# Mutating a nanobody against a DUF6894 family protein

The target is a DUF6894 family protein from Sphingomonas.

Target sequence: MERPPADVFFDAMPRFYIHLENGEGVLEDEVGRDCADEQAARKEAVCAGADIIADELKGGFSSVTVTLVIEDQDHVRLMQVPMTASIT

Starting nanobody, numbered sequentially: EVQLVESGGGLVQAGGSLRLSCAASGFTLDFYRMTWYRQAPGKEREWVAAISFTGSTLYADSVKGRFTISRDNSKNTVYLQMNSLKPEDTAVYYCNVRKYTGFGGFDEYWGQGTQVTVSS

Backbone model:
Amino acid sequence: MERPPADVFFDAMPRFYIHLENGEGVLEDEVGRDCADEQAARKEAVCAGADIIADELKGGFSSVTVTLVIEDQDHVRLMQVPMTASIT
Amino acid sequence: EVQLVESGGGLVQAGGSLRLSCAASGFTLDFYRMTWYRQAPGKEREWVAAISFTGSTLYADSVKGRFTISRDNSKNTVYLQMNSLKPEDTAVYYCNVRKYTGFGGFDEYWGQGTQVTVSS
């Protein structure tokens, strides 16, 4: 039998922090989330931004901008993900 | 713990003004949509005004030009300036916030309300 014990080959996923920016300041993500890589963290940020935008549009606003800021586990800023939706 | 506390309600003659306050604790209000609702006796709660986390404002048609929503982030407080008050503005006014919780979810919080009575 060739399957090794799981604890020998277990890899921990990196942790990322996804903050919300409103132009005046930043709401920090104190918890973070484990993602396979930066691209996966970006997808998580896009999902969160989409949820927030949808709620704002449902709330009656016709132009919404959300900016997500992604940091790695050392809190090094990796990218900024601005998202905008509008209804004309 | 998230709390919203409204104040500034009272009795006022038609044509008068009041300023309502909603003091927030347990969160930083400038990152969330803050909304004023009102409920008159025997009626459903109705939306009045909102301020987005970017500072954009939106008003119900019945209050446009008379009411102004604003916020003071240093006091963590949202205001509703009500001018040219009418008897039909008589209601309990409620402050509301929706906080994103992740995965498509939002938690919703309400204050206890403050009574506004406009006499003719």
């Amino acid at each position: 039998m060739e399957r090794p014990p799981a604890d020998v080959f277990f890899d921990a996923m990196p942790r990322f922090y996804i903050h919300l920016e409103n132009g005046e300041g930043v709401l920090e993500d104190e918890v973070g989330r484990d993602c396979a890589d930066e691209q996966a963290a970006r997808k998580e940020a896009v999902c969160a931004g989409a949820d927030i935008i949808a709620d704002e549009l449902k709330g009656g606003f016709s132009s919404v901008t959300v900016t997500l800021v992604i940091e790695d586990q050392d809190h090094v800023r990796l990218m900024q993900v601005p998202m905008t939706a509008s209804i004309t | 713990e998230v709390q919203l506390v409204e104040s500034g309600g009272g009795l006022v003659q038609a044509g008068g003004s009041l300023r309502l306050s909603c003091a927030a604790s347990g969160f930083t209000l400038d990152f969330y949509r803050m909304t004023w609702y009102r409920q008159a006796p025997g009626k459903e709660r109705e939306w009045v005004a909102a301020i987005s986390f970017t500072g954009s404002t939106l008003y119900a048609d019945s209050v446009k030009g008379r009411f102004t929503i604003s916020r003071d982030n240093s006091k963590n407080t949202v205001y509703l300036q009500m001018n040219s008050l009418k008897p039909e503005d008589t209601a309990v006014y409620y402050c509301n916030v929706r906080k994103y919780t992740g995965f498509g979810g939002f938690d919703e919080y309400w204050g206890q309300g403050t009574q506004v009575t406009v006499s003719s």

All structures and changes in binding described here are computational predictions, unconfirmed by measurement.

## Round 1: S56T/R98W

The binder's S56, in CDR2, rests against target F61, while R98, in CDR3, forms a salt bridge with target D55. What does S56T/R98W do?

It scores far below the parent, the starting design, and yields no reliable pose. Tryptophan cannot form the salt bridge, though either mutation could be responsible.

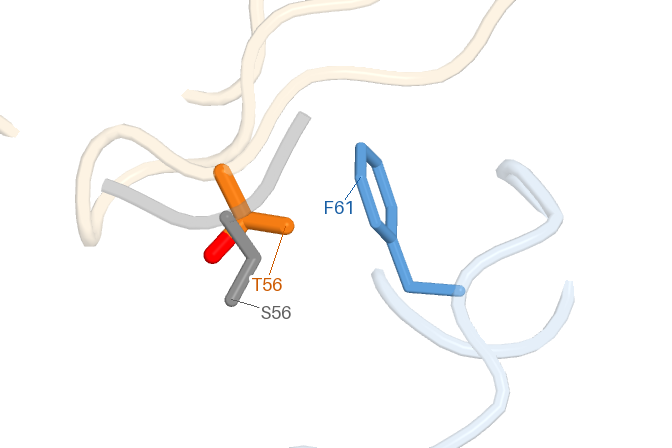
S56T beside target F61, with old side chains gray, new ones orange and target residues blue. Each close-up shows one of several predicted models, with close polar atoms joined by dashes; only those that persist from model to model count as bonds in the text.

## Round 2: S52L

CDR2's S52 also lies against target F61. How does leucine fare in its place?

S52L is expected to be a much weaker binder, and its placement on the target is uncertain. Leucine often suits an aromatic neighbor, but here it probably lacks room.

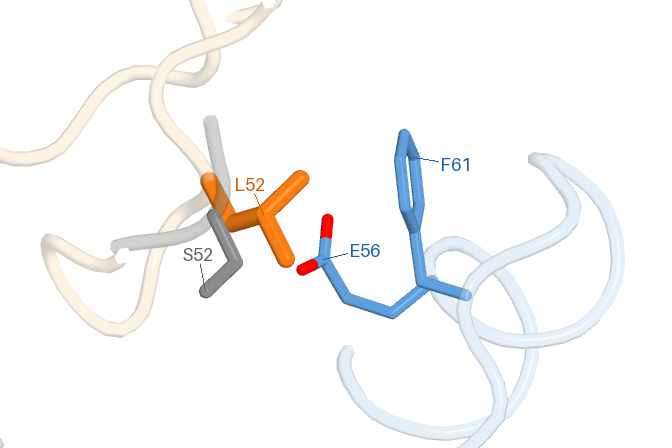
S52L with target E56 and F61.

## Round 3: F106H

F106, in CDR3, leans on D51 and D55 of a target helix. What happens with F106H?

The variant scores below the parent. Histidine makes no lasting contact, and binder Y100 loses hold of target A48 and D51. Despite gains elsewhere, the smaller, more polar ring seems to support CDR3 less well.

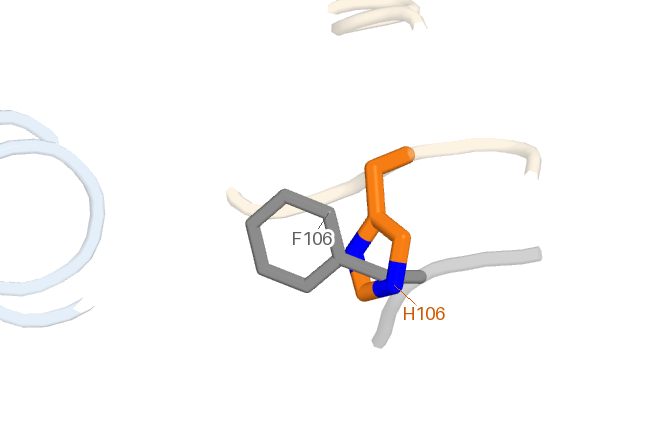
F106H, with the old binder overlaid on the new pose and no target residue near enough to draw.

## Round 4: S52Y

Tyrosine offers a ring where binder S52 meets target F61. What comes of S52Y?

The design falls far below the parent, with no dependable pose. As with leucine, crowding is the likely cause.

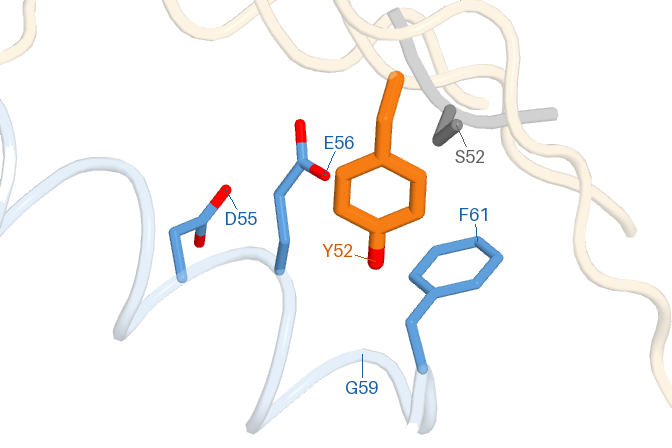
S52Y with target D55, E56, G59 and F61.

## Round 5: F31D/G104D

CDR1's F31 covers target N22, G25, V26 and L27, and the backbone of CDR3's G104 hydrogen-bonds to target D51. How does F31D/G104D compare?

A weaker binder is expected. D31 trades broad packing for a hydrogen bond to target N22, while D104 brings negative charge near target D51, which binder Y100 releases. Lost packing and repulsion may both contribute.

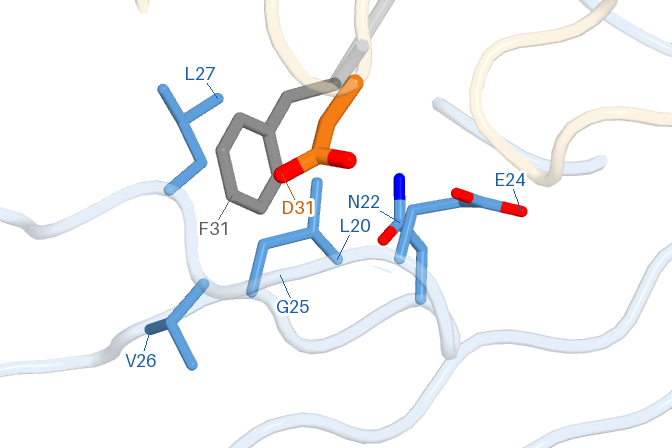
F31D with target N22, G25, V26 and L27.

## Round 6: S56I/F106Y

Binder S56 touches target F61, and F106 spans target D51 and D55. Where does S56I/F106Y land?

It scores below the parent. I56 still meets F61, but Y106 keeps only D55, and binder Y100 loses its hydrogen bond to D51. The looser hold on the helix may explain this, though neither mutation is isolated.

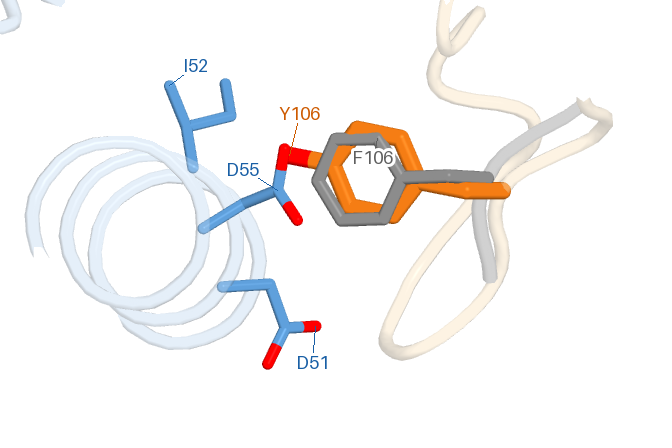
F106Y with target D51, I52 and D55.

## Round 7: R33K

CDR1's R33 forms salt bridges with target D55 and E56, hydrogen-bonds to the D55 backbone and packs against E56 and F61. What does R33K change?

The result is expected to be a far weaker binder. Lysine keeps its bonds to D55 but loses the E56 salt bridge and the F61 contact. Arginine's broad, flat guanidinium group apparently reaches partners that a single amine cannot.

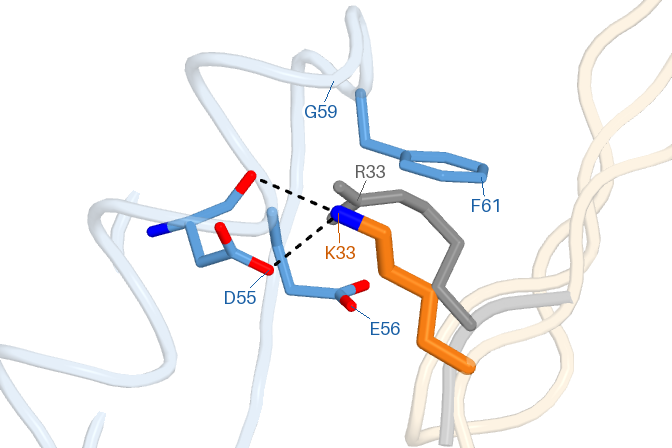
R33K with target D55, E56 and F61.

## Round 8: S52R

Binder S52 touches target F61, with acidic E56 nearby. How does S52R do?

It scores far below the parent, and no convincing pose emerges. Greasy, aromatic and charged replacements have now fared alike, which points to size as the problem.

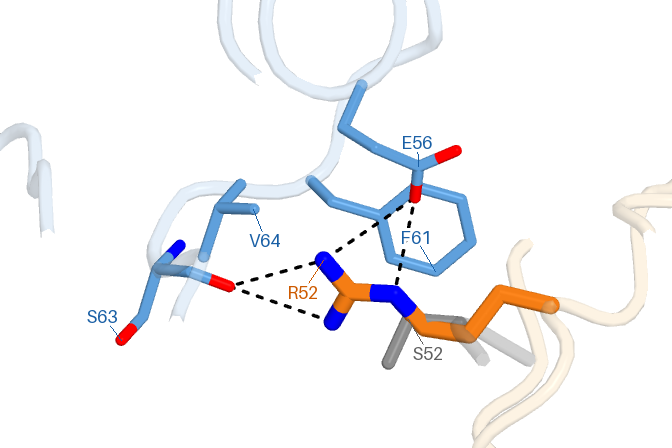
S52R with target E56, F61, S63 and V64.

## Round 9: F31W/S56R

Binder F31 lies across target N22 and G25 to L27, while S56 adjoins target F61. What follows from F31W/S56R?

The pair is expected to be a weaker binder. W31 shifts onto target L20 and E21, retaining only L27, and R56 adds hydrogen bonds to target S63. Meanwhile, binder R33 and F106 lose packing on target E56 and D51, respectively. The new contacts apparently do not repay the losses.

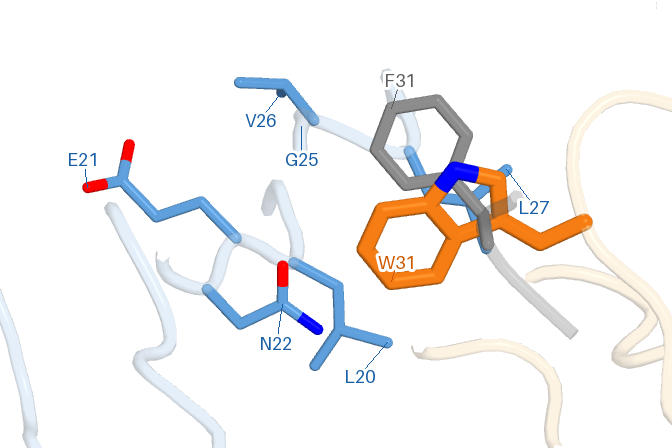
F31W with target L20, E21, N22 and L27.

## Round 10: D30S

CDR1's D30 hydrogen-bonds to target N22 through its backbone. What is the effect of D30S?

This design scores above the parent and takes its place. The backbone bond survives, and binder framework residue R71 gains a salt bridge with target E24. Removing a negative charge near E24 plausibly eases that pairing.

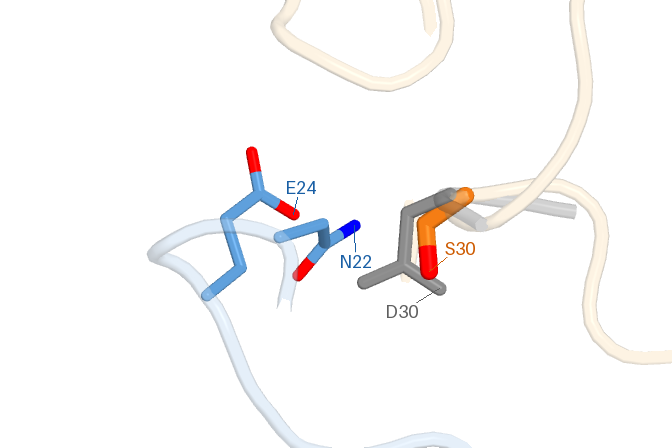
D30S with target N22 and E24.

## Round 11: S52W/T54H

In CDR2, S52 sits against target F61 and T54 only grazes target T65. How does S52W/T54H turn out?

It scores far below the parent, which now carries D30S, and finds no trustworthy pose. Tryptophan fits the pattern of crowding at position 52, leaving histidine's effect unknown.

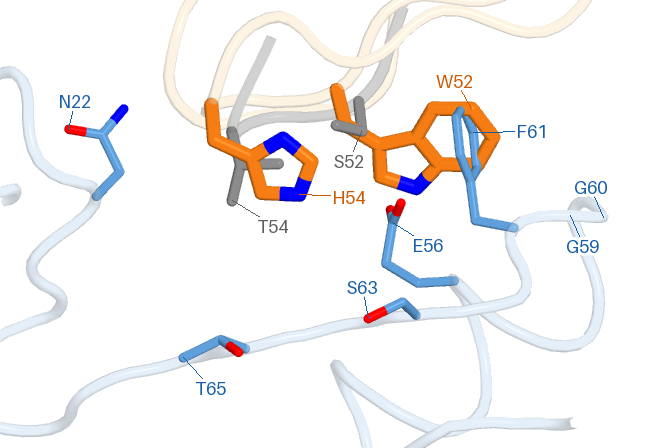
S52W/T54H overlaid on the parent's pose, with target E56, F61 and T65.

## Round 12: F103V/F106L

CDR3's F103 just brushes target D51, while F106 contacts both D51 and D55. What does F103V/F106L bring?

A much weaker binder is expected. V103 has no stable contact, L106 keeps only D55, and binder Y100 and G104 both lose their hydrogen bonds to D51. Together, the mutations seem to unseat the loop.

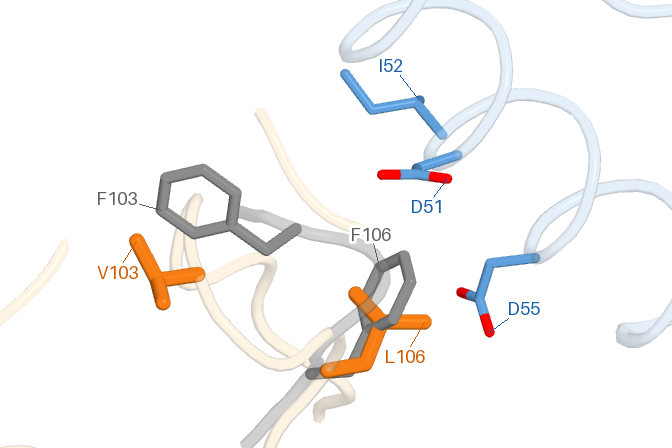
F103V/F106L with target D51, I52 and D55.

## Round 13: F31L/S56I

Binder F31 covers target N22 and G25 to L27, and S56 meets target F61. How does F31L/S56I perform?

It scores well below the parent, by a large margin. I56 holds F61, but L31 no longer reaches N22, and the backbone bonds from binder S30 and F53 to N22 disappear, as does Y100's bond to target D51. Phenylalanine may help position CDR1, although S56I could share the blame.

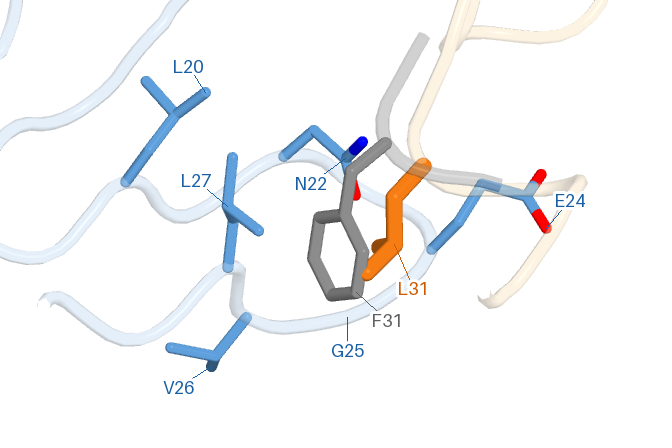
F31L with target N22, G25, V26 and L27.

## Round 14: S52P/F53R

Binder S52 touches target F61. Its neighbor F53 packs against target I52, E56, V64 and V66 and makes a backbone hydrogen bond to N22. What becomes of S52P/F53R?

It is expected to be a far weaker binder. P52 still touches F61, while R53 swaps its predecessor's contacts for a salt bridge with E56 and a hydrogen bond to the target's T65 backbone. Binder S56 leaves F61, and R71 leaves target E24. Proline may distort the loop, or arginine may suit this largely nonpolar patch poorly.

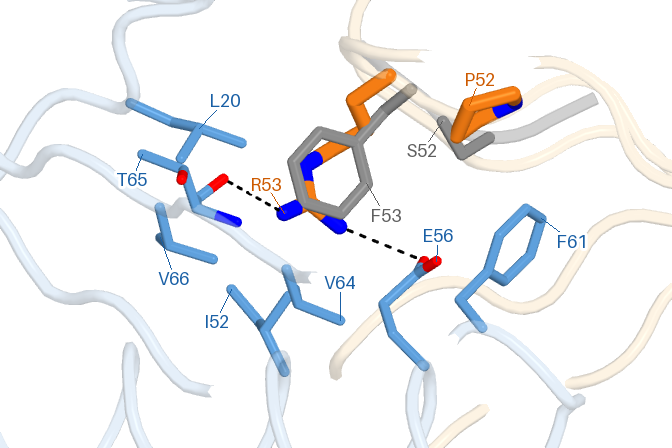
S52P/F53R with target I52, E56, F61, T65 and V66.

## Round 15: S30R

Binder S30 bonds to target N22 through its backbone, close to acidic E24. What does S30R do here?

It scores below the parent. The backbone bond remains and no salt bridge is added, so the contacts do not explain the drop. Serine is favored over both charged residues tried here.

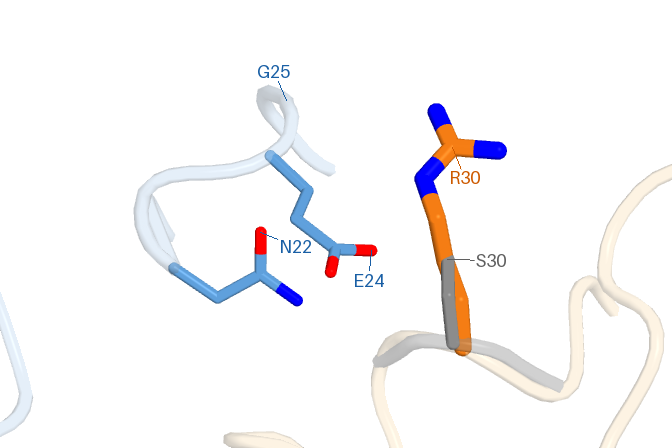
S30R with target N22, E24 and G25.

## Round 16: F31P/F106L

Binder F31 lies on target N22 and G25 to L27, and F106 on target D51 and D55. What results from F31P/F106L?

The variant scores far below the parent. The pose shifts, with P31 retaining only L27 and L106 only D55. Binder S30 loses its bond to N22, and Y100 lets go of D51. Removing both rings probably loosens separate anchors at once.

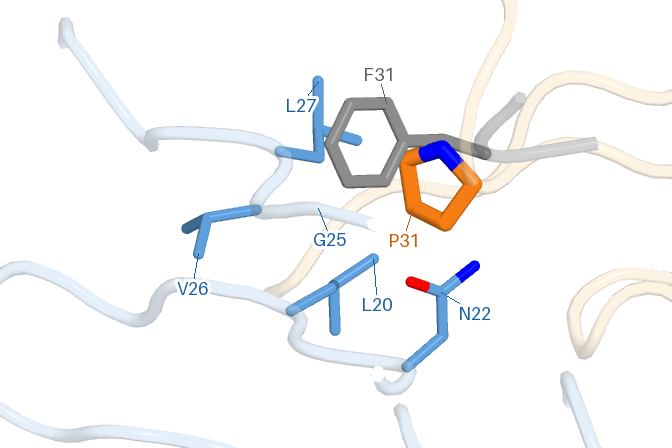
F31P with target N22, G25, V26 and L27.

## Round 17: F53L/F103A

Binder F53 packs against target I52, E56, V64 and V66, with a backbone bond to N22, while F103 scarcely reaches target D51. How does F53L/F103A fare?

It is expected to be a stronger binder and becomes the parent. L53 keeps the N22 bond but packs only on E56, and A103 remains marginal. The contacts do not explain the gain, and neither mutation can be credited alone.

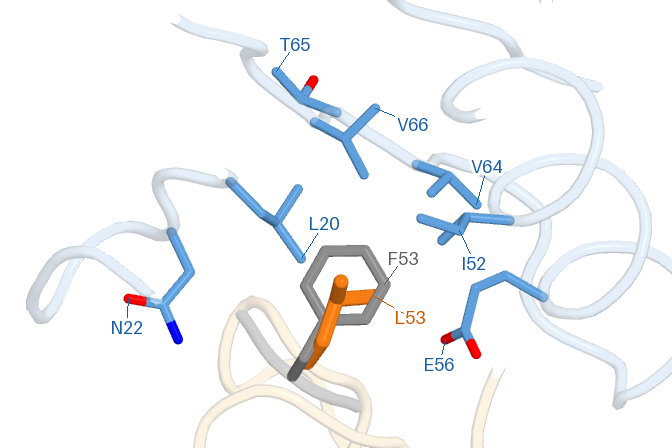
F53L with target N22, I52, E56, V64 and V66.

## What the target wants

The best design, D30S/F53L/F103A, scores far above the start and has a confidently predicted interface.

Final sequence: EVQLVESGGGLVQAGGSLRLSCAASGFTLSFYRMTWYRQAPGKEREWVAAISLTGSTLYADSVKGRFTISRDNSKNTVYLQMNSLKPEDTAVYYCNVRKYTGAGGFDEYWGQGTQVTVSS

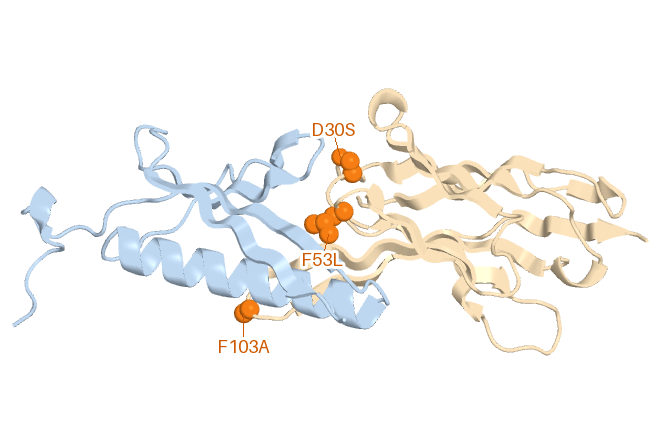
The final complex, with the target pale blue, the binder pale orange and the changed side chains as orange spheres.

Along the target's acidic helix, the predictions favor arginine at binder position 33, bridging D55 and E56, where even lysine falls short. They also favor keeping R98 against target D55, Y100 and G104 hydrogen-bonded to target D51, and phenylalanine at 106, though the evidence for 98 and 104 comes from paired mutations and Y100 was never changed.

Target F61 is cradled by binder A50, S52, S56 and L58, and the predictions favor keeping position 52 small. Over target N22 to L27, they favor phenylalanine at binder position 31, although every alternative came with another mutation. Serine is preferred at 30, with framework R71 and N73 engaging target E24. Leucine at 53 and alanine at 103 are favored as a pair.

The predictions argue against bulk at binder position 52, charge at 30, acidic residues near target D51, and changes that cost Y100 its hydrogen bond.